A tryptophan in a loop near the N-terminus is the most distinctive residue of this site on a putative addiction module antidote protein from Slackia. Nearby helices add hydrophobic side chains and many acidic ones. The binder is a nanobody, numbered sequentially along its chain, as is the target. All structures and binding outcomes here are computed, and none has been tested by experiment.

Target sequence: MRTKFTSWDIQEYLKTEEDIADYLNAAIEENDPEFLQVALGDIARARGMMELSRQTGLSREHLYRALSKDGNPRIKTVEKILDALGVEMVFRKKSPKGKSADSVM

Starting nanobody: QVQLVESGGRLVQTGGSLRLSCAASGDTFSIKYVGWFRQAPGKEREFVAAISRAGKITYYADSVAGRFTISRDNAKNTVALQMNSLKPEDTAIYYCAAQLKYGGVSSFTYWGQGTQVTVSS

Predicted complex (target, then binder):
């Protein structure tokens, strides 16, 4: 069944480096490894595969494979993509279950 | 393999508030996004809001942004739509929908039967 919908196109929400960073952080917090792969693909399509290829030095074919639903990019490939996107990975200590970090520092 | 049941639709006055609920059962671990859609008489079904499985990502149609809030309680396998500042143009049957594979609106393949919301002048 084909139904017209007004909009739900994630790429329209990925305009700035802040948007991209926010989306990636939310995807990580989903705790679903598939979602991070999907999110990187969404961002790459929003930026443009040709532009991302130029910025990373990776071929478009490599990017398409790495960012496909079945892709499994190496950490070095992910780092190159993130650098081209103007974002960096940072790590924080994982909070223990049942303990809120917002109550005491 | 997923069943969705909406509740909470009723008659409210313009400016009022209403909270819809969607209970999910079956293969709920496989759900990626839950969304709310609505269909007014004589119009096509339109997207309202969506929320990711962990609740970290939400989307809203421009027509409801700032007035509606989608949230989820994974312990209860429920998703809620809080609707504030209701207008007559919000009158519609509201549907809960789920996608089990990431994608756009076409990936919402499981649907509830809908709940009627009527906003009077």
């Amino acid at each position: 069944m084909r139904t017209k919908f007004t909009s739900w196109d994630i790429q329209e929400y990925l305009k700035t480096e802040e948007d991209i960073a926010d989306y990636l952080n939310a995807a990580i917090e989903e705790n679903d490894p598939e979602f991070l792969q999907v999110a990187l693909g969404d961002i790459a399509r929003a930026r443009g595969m040709m532009e991302l290829s130029r910025q990373t030095g990776l071929s478009r074919e490599h990017l398409y494979r790495a960012l496909s639903k079945d892709g499994n990019p190496r950490i070095k490939t992910v780092e190159k993509i993130l650098d081209a996107l103007g974002v960096e990975m940072v790590f924080r200590k994982k909070s223990p279950k049942g303990k809120s970090a917002d109550s005491v520092m | 393999q997923v069943q969705l049941v909406e509740s909470g639709g009723r008659l409210v006055q313009t400016g009022g508030s209403l909270r819809l609920s969607c209970a999910a059962s079956g293969d709920t671990f496989s759900i990626k996004y839950v969304g709310w859609f609505r269909q007014a008489p004589g119009k096509e079904r339109e997207f309202v809001a969506a929320i990711s499985r962990a609740g970290k990502i939400t989307y809203y149609a421009d027509s409801v942004a700032g007035r509606f809030t989608i949230s989820r309680d994974n312990a209860k396998n429920t998703v809620a739509l809080q609707m504030n500042s209701l207008k007559p143009e919000d009158t519609a049957i509201y549907y809960c929908a789920a996608q089990l594979k990431y994608g756009g609106v076409s990936s919402f393949t499981y649907w509830g039967q809908g709940t009627q919301v009527t906003v009077s002048s």

In the starting model, residues from all three CDRs and the framework gather around target Trp8, while CDR2 hydrogen-bonds to target Glu30. Each variant mutates the reference, meaning the best design so far, and is compared with it.

A54N is predicted to impair binding. Ala54 in CDR2 rests against target Glu30 and hydrogen-bonds to it through the backbone, whereas the variant has no reliable pose. The larger asparagine may be hard to accommodate in this particular arrangement of the loops.

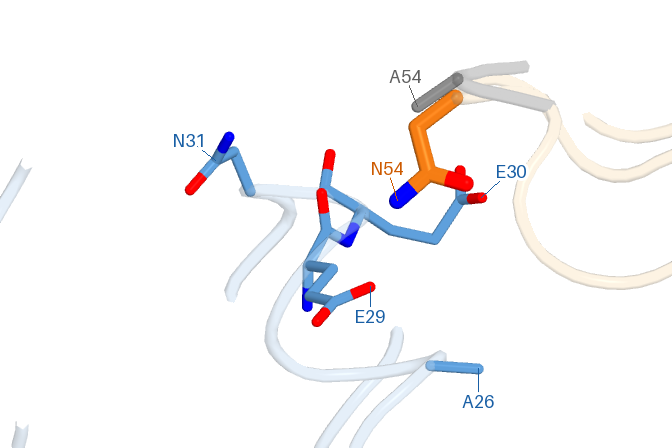
A54N laid onto the reference pose near target Ala26, Glu29 and Glu30, with the old side chain gray, the new one orange and target residues blue. In every panel, a dashed line is a polar contact in that particular model; the text follows the consensus of the predictions, so the two can differ.

Relative to the reference, S52D makes the predicted interaction weaker. Ser52 in CDR2 hydrogen-bonds to target Glu30, and with aspartate the complex cannot be modelled confidently. Placing one carboxylate beside another probably turns an attraction into a repulsion.

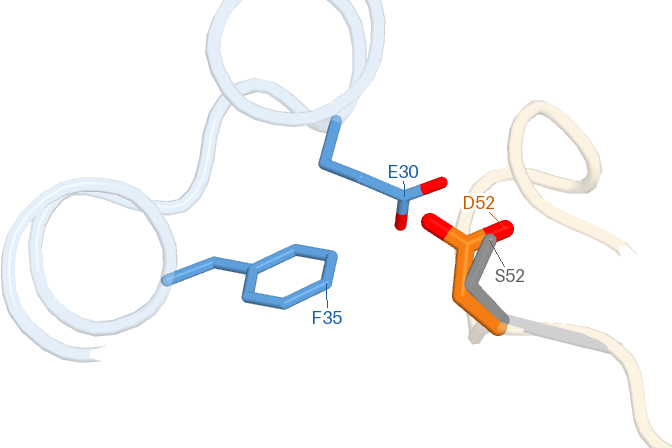
S52D laid onto the reference pose, with target Glu30 and Phe35.

With I57L, the complex is expected to form more readily. Both side chains at this CDR2 position lie against target Tyr23, Ala26 and Phe35, so the contacts do not explain the gain, although leucine's branching may fit the patch better. This variant becomes the reference.

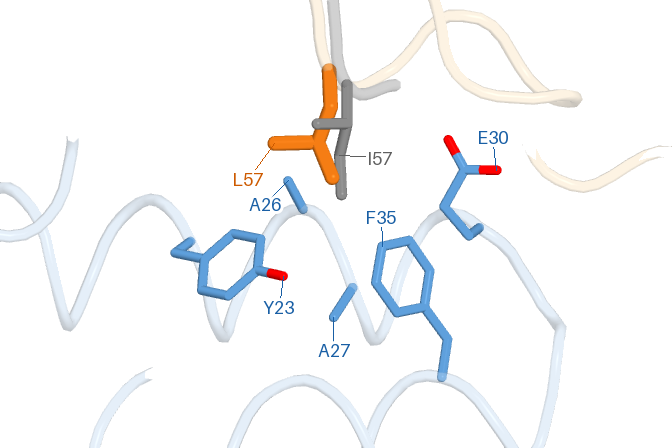
I57L with target Tyr23, Ala26 and Phe35.

The Y33F variant is modelled as a poorer binder. The CDR1 ring still meets target Trp8 and Phe35 without its hydroxyl. Elsewhere, binder Ser52 settles against target Glu30 and framework Arg45 leaves target Phe5, but neither change clearly accounts for the decline.

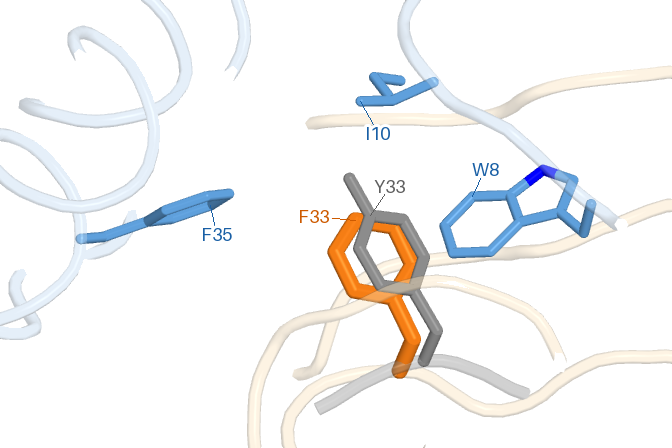
Y33F with target Trp8, Ile10 and Phe35.

The binder with S52V/Y59K/Y102F/V105I is predicted to underperform the reference, and its pose shifts. In CDR2, Val52 cannot hydrogen-bond to target Glu30, and Lys59 keeps target Tyr13 but loses Trp8 and Ile10. In CDR3, Phe102 gives up the hydrogen bond to target Asp32 and moves toward Tyr23, while Ile105 exchanges target Phe5 and Trp8 for Asp9. Lost polar and aromatic contacts may both contribute.

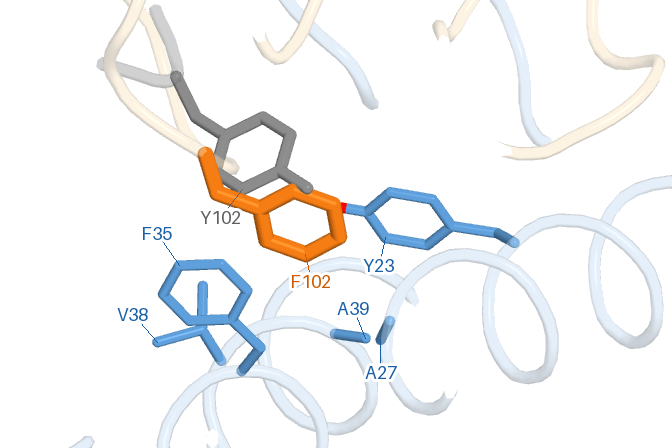
Y102F near target Tyr23, Phe35 and Val38, with the old binder laid onto the new pose.

The Q99L variant is likely to bind about as well as the reference. Leucine at this CDR3 position sits against target Trp8, as glutamine does. The pose shifts, with binder Phe37 reaching target Thr6 and binder Tyr33 leaving target Phe35, and such gains and losses seem to cancel. Gln99 is retained.

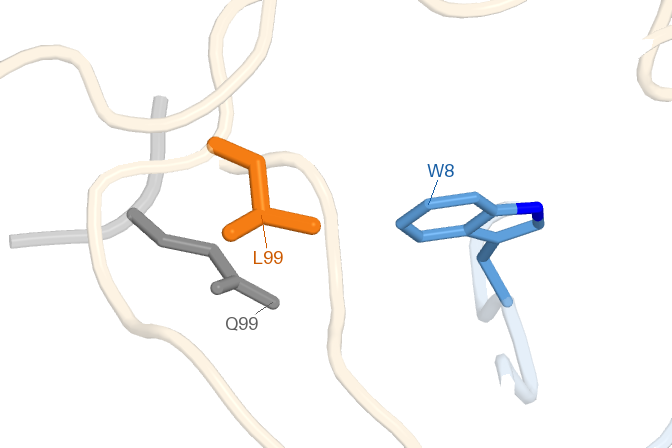
Q99L with target Trp8.

G103A improves predicted binding. Gly103 in CDR3 only grazes target Trp8, and alanine has no persistent contact, so the benefit is probably indirect, perhaps through a less flexible loop. In the altered pose, binder Lys32 in CDR1 trades salt bridges with target Asp32 and Glu34 for one with Asp42, and lies along Phe35 and Val38. The mutation is carried forward.

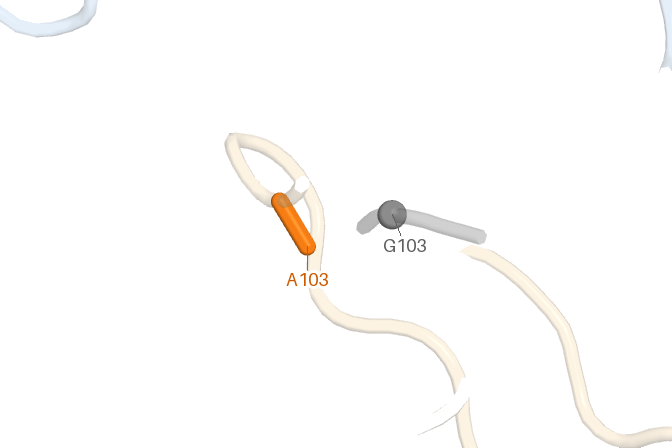
G103A, with no target residue near enough to be drawn.

Compared with the new reference, G55S/Y59H/Y102M/S107W makes the computed interaction much weaker, and no dependable pose emerges. The mutations remove binder Tyr59 from target Trp8, Ile10 and Tyr13, and binder Tyr102 from its hydrogen bond to target Glu34. They also add bulk where Gly55 and Ser107 skim target Glu30 and Phe5, respectively. Their effects cannot be separated.

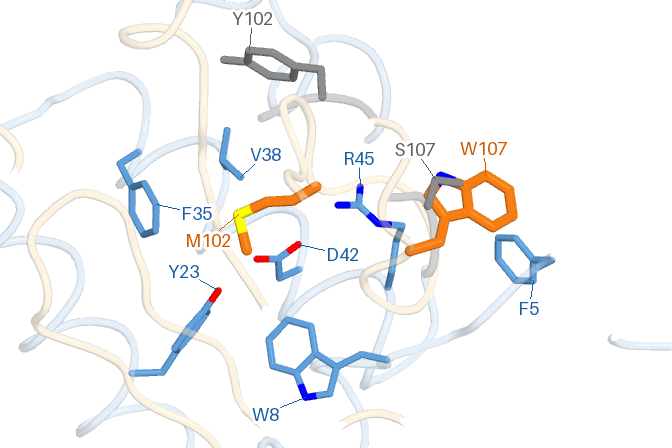
Y102M and S107W laid onto the reference pose, with target Phe5, Trp8, Phe35 and Val38.

With Y33F/V34M/A103G/T109D, the complex is expected to form far less readily. Binder Phe33 loses target Trp8 and the hydrogen bond to Tyr23, meeting Phe35 instead. Binder positions 34 and 109 make no lasting contact before or after, and Gly103 only brushes the target. Binder Lys32 swings from target Asp42 back to Asp32, which suggests that restoring glycine helps undo the previous rearrangement.

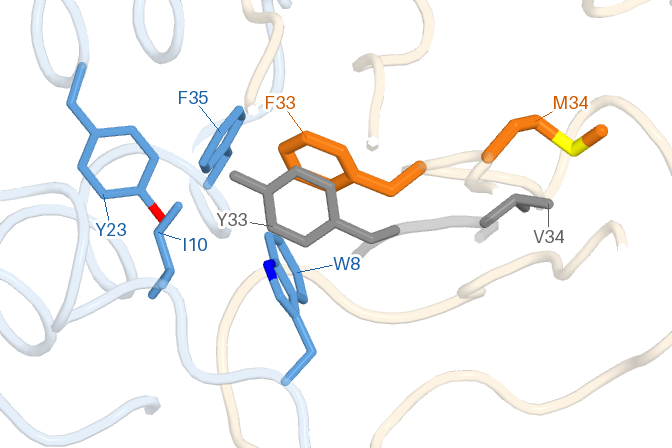
Y33F and V34M with target Trp8, Ile10, Tyr23 and Phe35.

The Y33F/A54N/L100K/Y102V variant is modelled as an improved binder and becomes the reference. In a shifted pose, binder Phe33 nestles among target Trp8, Ile10 and Tyr23. Binder Asn54 keeps the backbone bond to target Glu30 and adds a hydrogen bond to the backbone of Ala26, although binder Ser52 loses its bond to Glu30. In CDR3, Lys100 stays clear of the target, like the leucine before it, and Val102 sheds tyrosine's contacts with target Glu34, Ser68 and Lys69. Y33F and A54N each hurt alone in earlier backgrounds, so their effects appear to depend on context, and no single mutation can be credited.

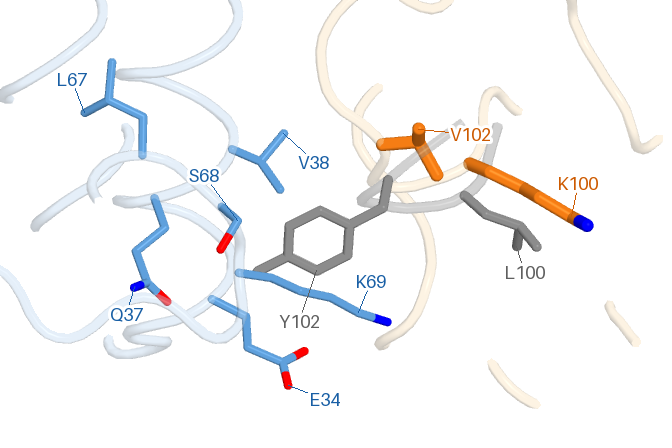
Y102V and L100K with target Glu34, Val38, Ser68 and Lys69.

The binder with K32Y is predicted to fall far short of the reference and has no trustworthy pose. Binder Lys32 runs along target Phe35 and Val38 and ends in a salt bridge with Asp42. Tyrosine offers hydrophobic surface, but presumably cannot replace that combination of a flexible chain and a positive tip.

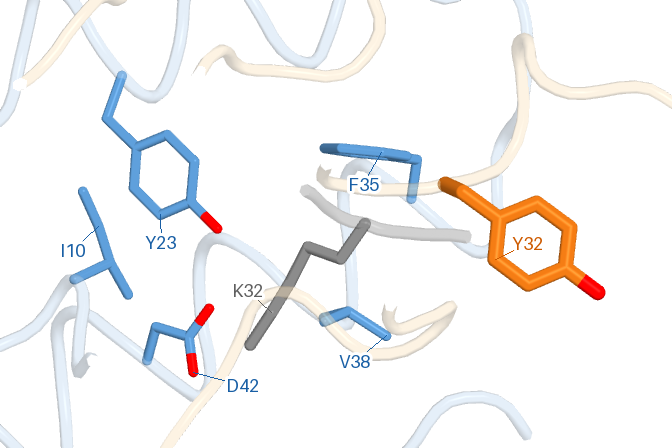
K32Y laid onto the reference pose, with target Phe35, Val38 and Asp42.

The S107T variant is likely to bind about as well as the reference. Ser107 in CDR3 lightly touches target Thr6 and Ser7, and threonine grazes only Ser7. This peripheral position seems to tolerate an extra methyl group without profiting from it, and serine stays.

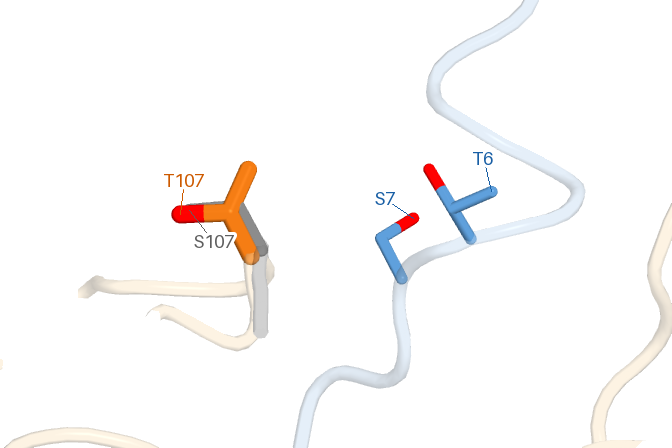
S107T with target Thr6 and Ser7.

G104T reduces predicted binding. Gly104 in CDR3 hydrogen-bonds through its backbone to target Asp42. Threonine preserves this bond and also engages target Arg45, but binder Phe37 and Phe108 lose target Phe5 and Ser7, respectively. A side chain here may strain the loop or displace the binder.

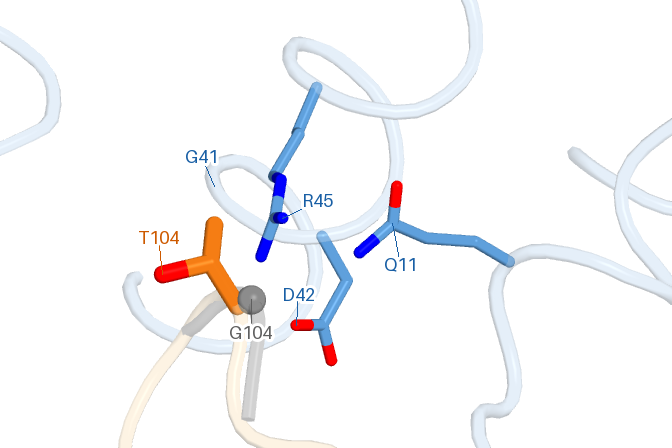
G104T with target Gly41, Asp42 and Arg45.

Relative to the reference, F29W/I31V/Y59K/S106N makes the modelled interaction much weaker. In CDR1, Trp29 adds a hydrogen bond to target Asp32, and Val31 remains marginal to target Phe35. Binder Lys59 again loses target Trp8 and Ile10. In CDR3, Asn106 hydrogen-bonds to target Asp9 but lacks serine's backbone-to-backbone bond with Trp8. The losses around the tryptophan plausibly outweigh the new bonds, though no mutation is isolated.

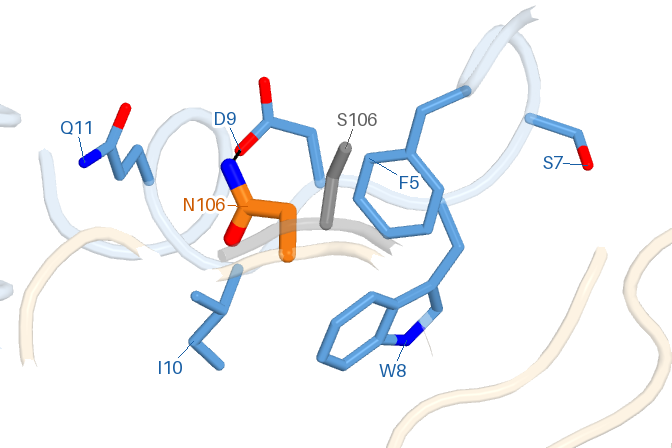
S106N with target Ser7, Trp8 and Asp9.

With K32V, the complex is expected to form far less readily. Valine still touches target Phe35 but loses Val38 and cannot pair with Asp42. The pose moves, drawing binder Phe37 and Glu44 away from target Phe5. Together with the tyrosine variant, this suggests that the position needs lysine's reach and charge.

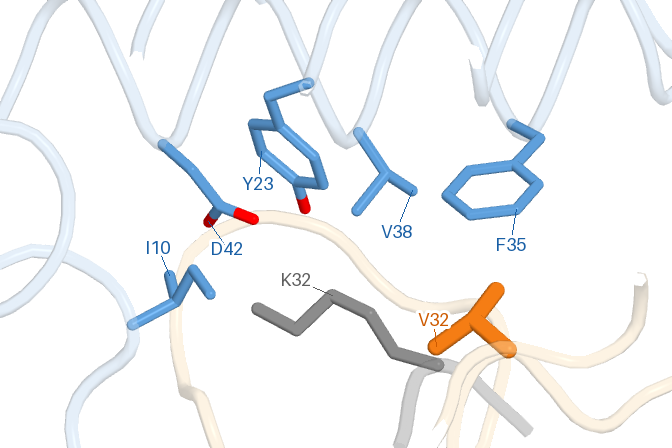
K32V with target Phe35, Val38 and Asp42.

The G104L variant is modelled as a weaker binder. Leucine retains the backbone bond to target Asp42 and adds contact with Gly41 and Arg45, while binder Lys101 loses target Val38 and binder Phe37 loses target Phe5. As with threonine, extra local contact brings no benefit, perhaps because the loop depends on glycine's small size or backbone freedom.

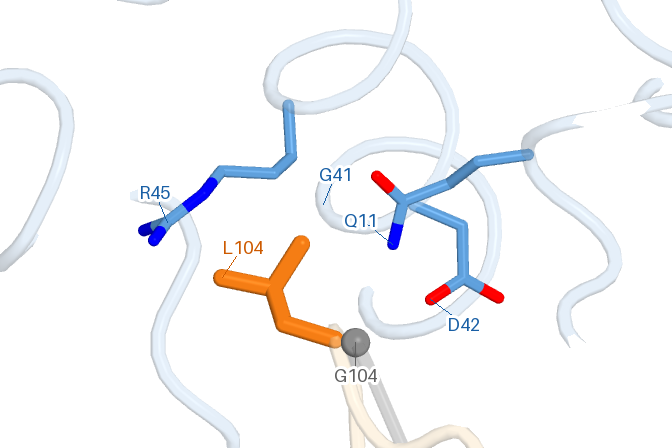
G104L with target Gly41, Asp42 and Arg45.

The binder with K101N is predicted to underperform the reference. Lys101 in CDR3 forms salt bridges with target Asp32 and Glu34 while lying against Phe35 and Val38. Asparagine keeps the hydrophobic contacts but neither salt bridge, so the lost charge is the likely cause.

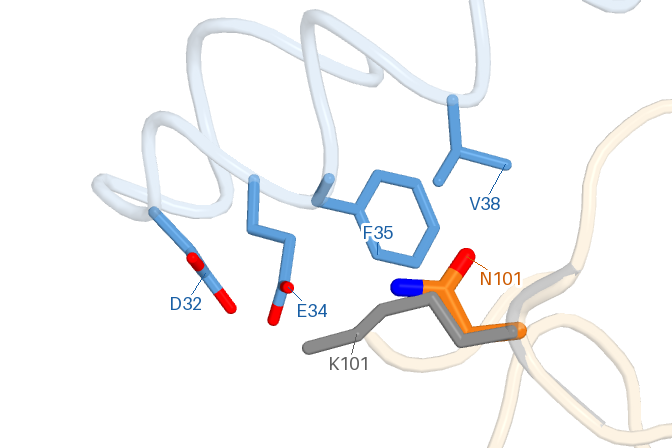
K101N with target Asp32, Glu34, Phe35 and Val38.

The S106R variant is likely to bind far less strongly than the reference. Binder Ser106 pairs its backbone with that of target Trp8 and rests against Asp9, whereas arginine holds no stable contact. The pose changes, and binder Lys32 loses target Asp42. A larger side chain seems to disrupt the backbone pairing, as in the asparagine variant, even with an acidic partner nearby.

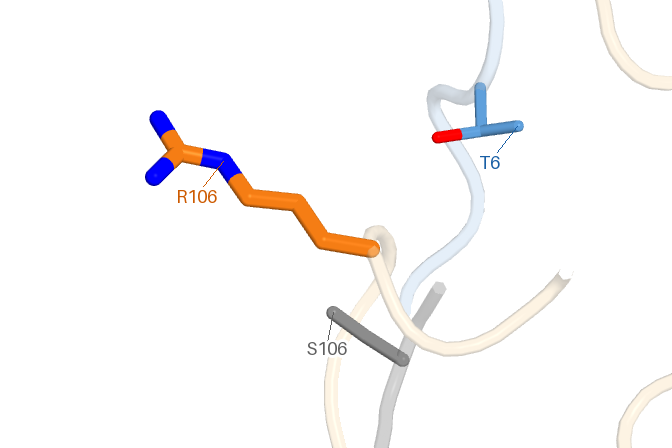
S106R near target Thr6, with the old binder laid onto the new pose.

The best design overall carries Y33F/A54N/I57L/L100K/Y102V/G103A. Its interface is modelled with confidence, and it is predicted to bind far better than the starting nanobody.

Final sequence: QVQLVESGGRLVQTGGSLRLSCAASGDTFSIKFVGWFRQAPGKEREFVAAISRNGKLTYYADSVAGRFTISRDNAKNTVALQMNSLKPEDTAIYYCAAQKKVAGVSSFTYWGQGTQVTVSS

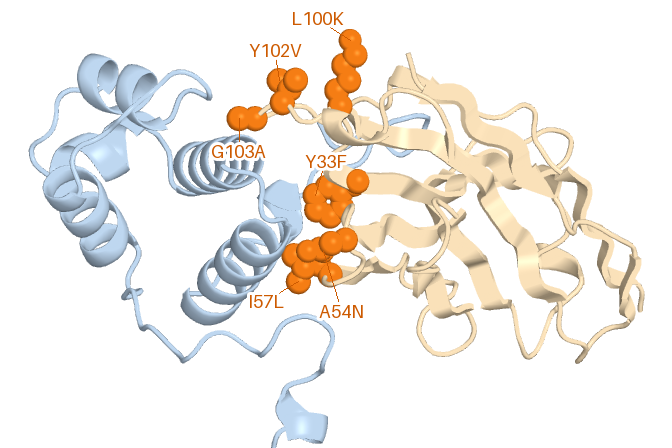
The final complex, with the target pale blue, the binder pale orange and side chains that differ from the start as orange spheres.

The predictions favor a binder that surrounds target Trp8 with aromatic rings, here Phe33, Phe47, Tyr59 and Phe108, and bonds to its backbone through Gln99 and a small Ser106. Framework Phe37 covers the adjoining target loop. In CDR2, leucine at 57 suits target Tyr23 and Ala26, while Arg53, Asn54 and Lys56 supply positive or polar partners for target Glu29 and Glu30. Binder positions 32 and 101 favor lysines, which cross target Phe35 and Val38 to reach Asp42 and the Asp32/Glu34 pair, respectively. CDR3 fares best with alanine at 103 and glycine at 104.

The models argue against an acidic side chain facing target Glu30, neutral replacements for either of those lysines, and added bulk at binder positions 104 and 106. Replacing binder Tyr59 also looks unfavorable, although it is only ever changed alongside other residues. Binder positions 33 and 54 are best judged together with the surrounding loops.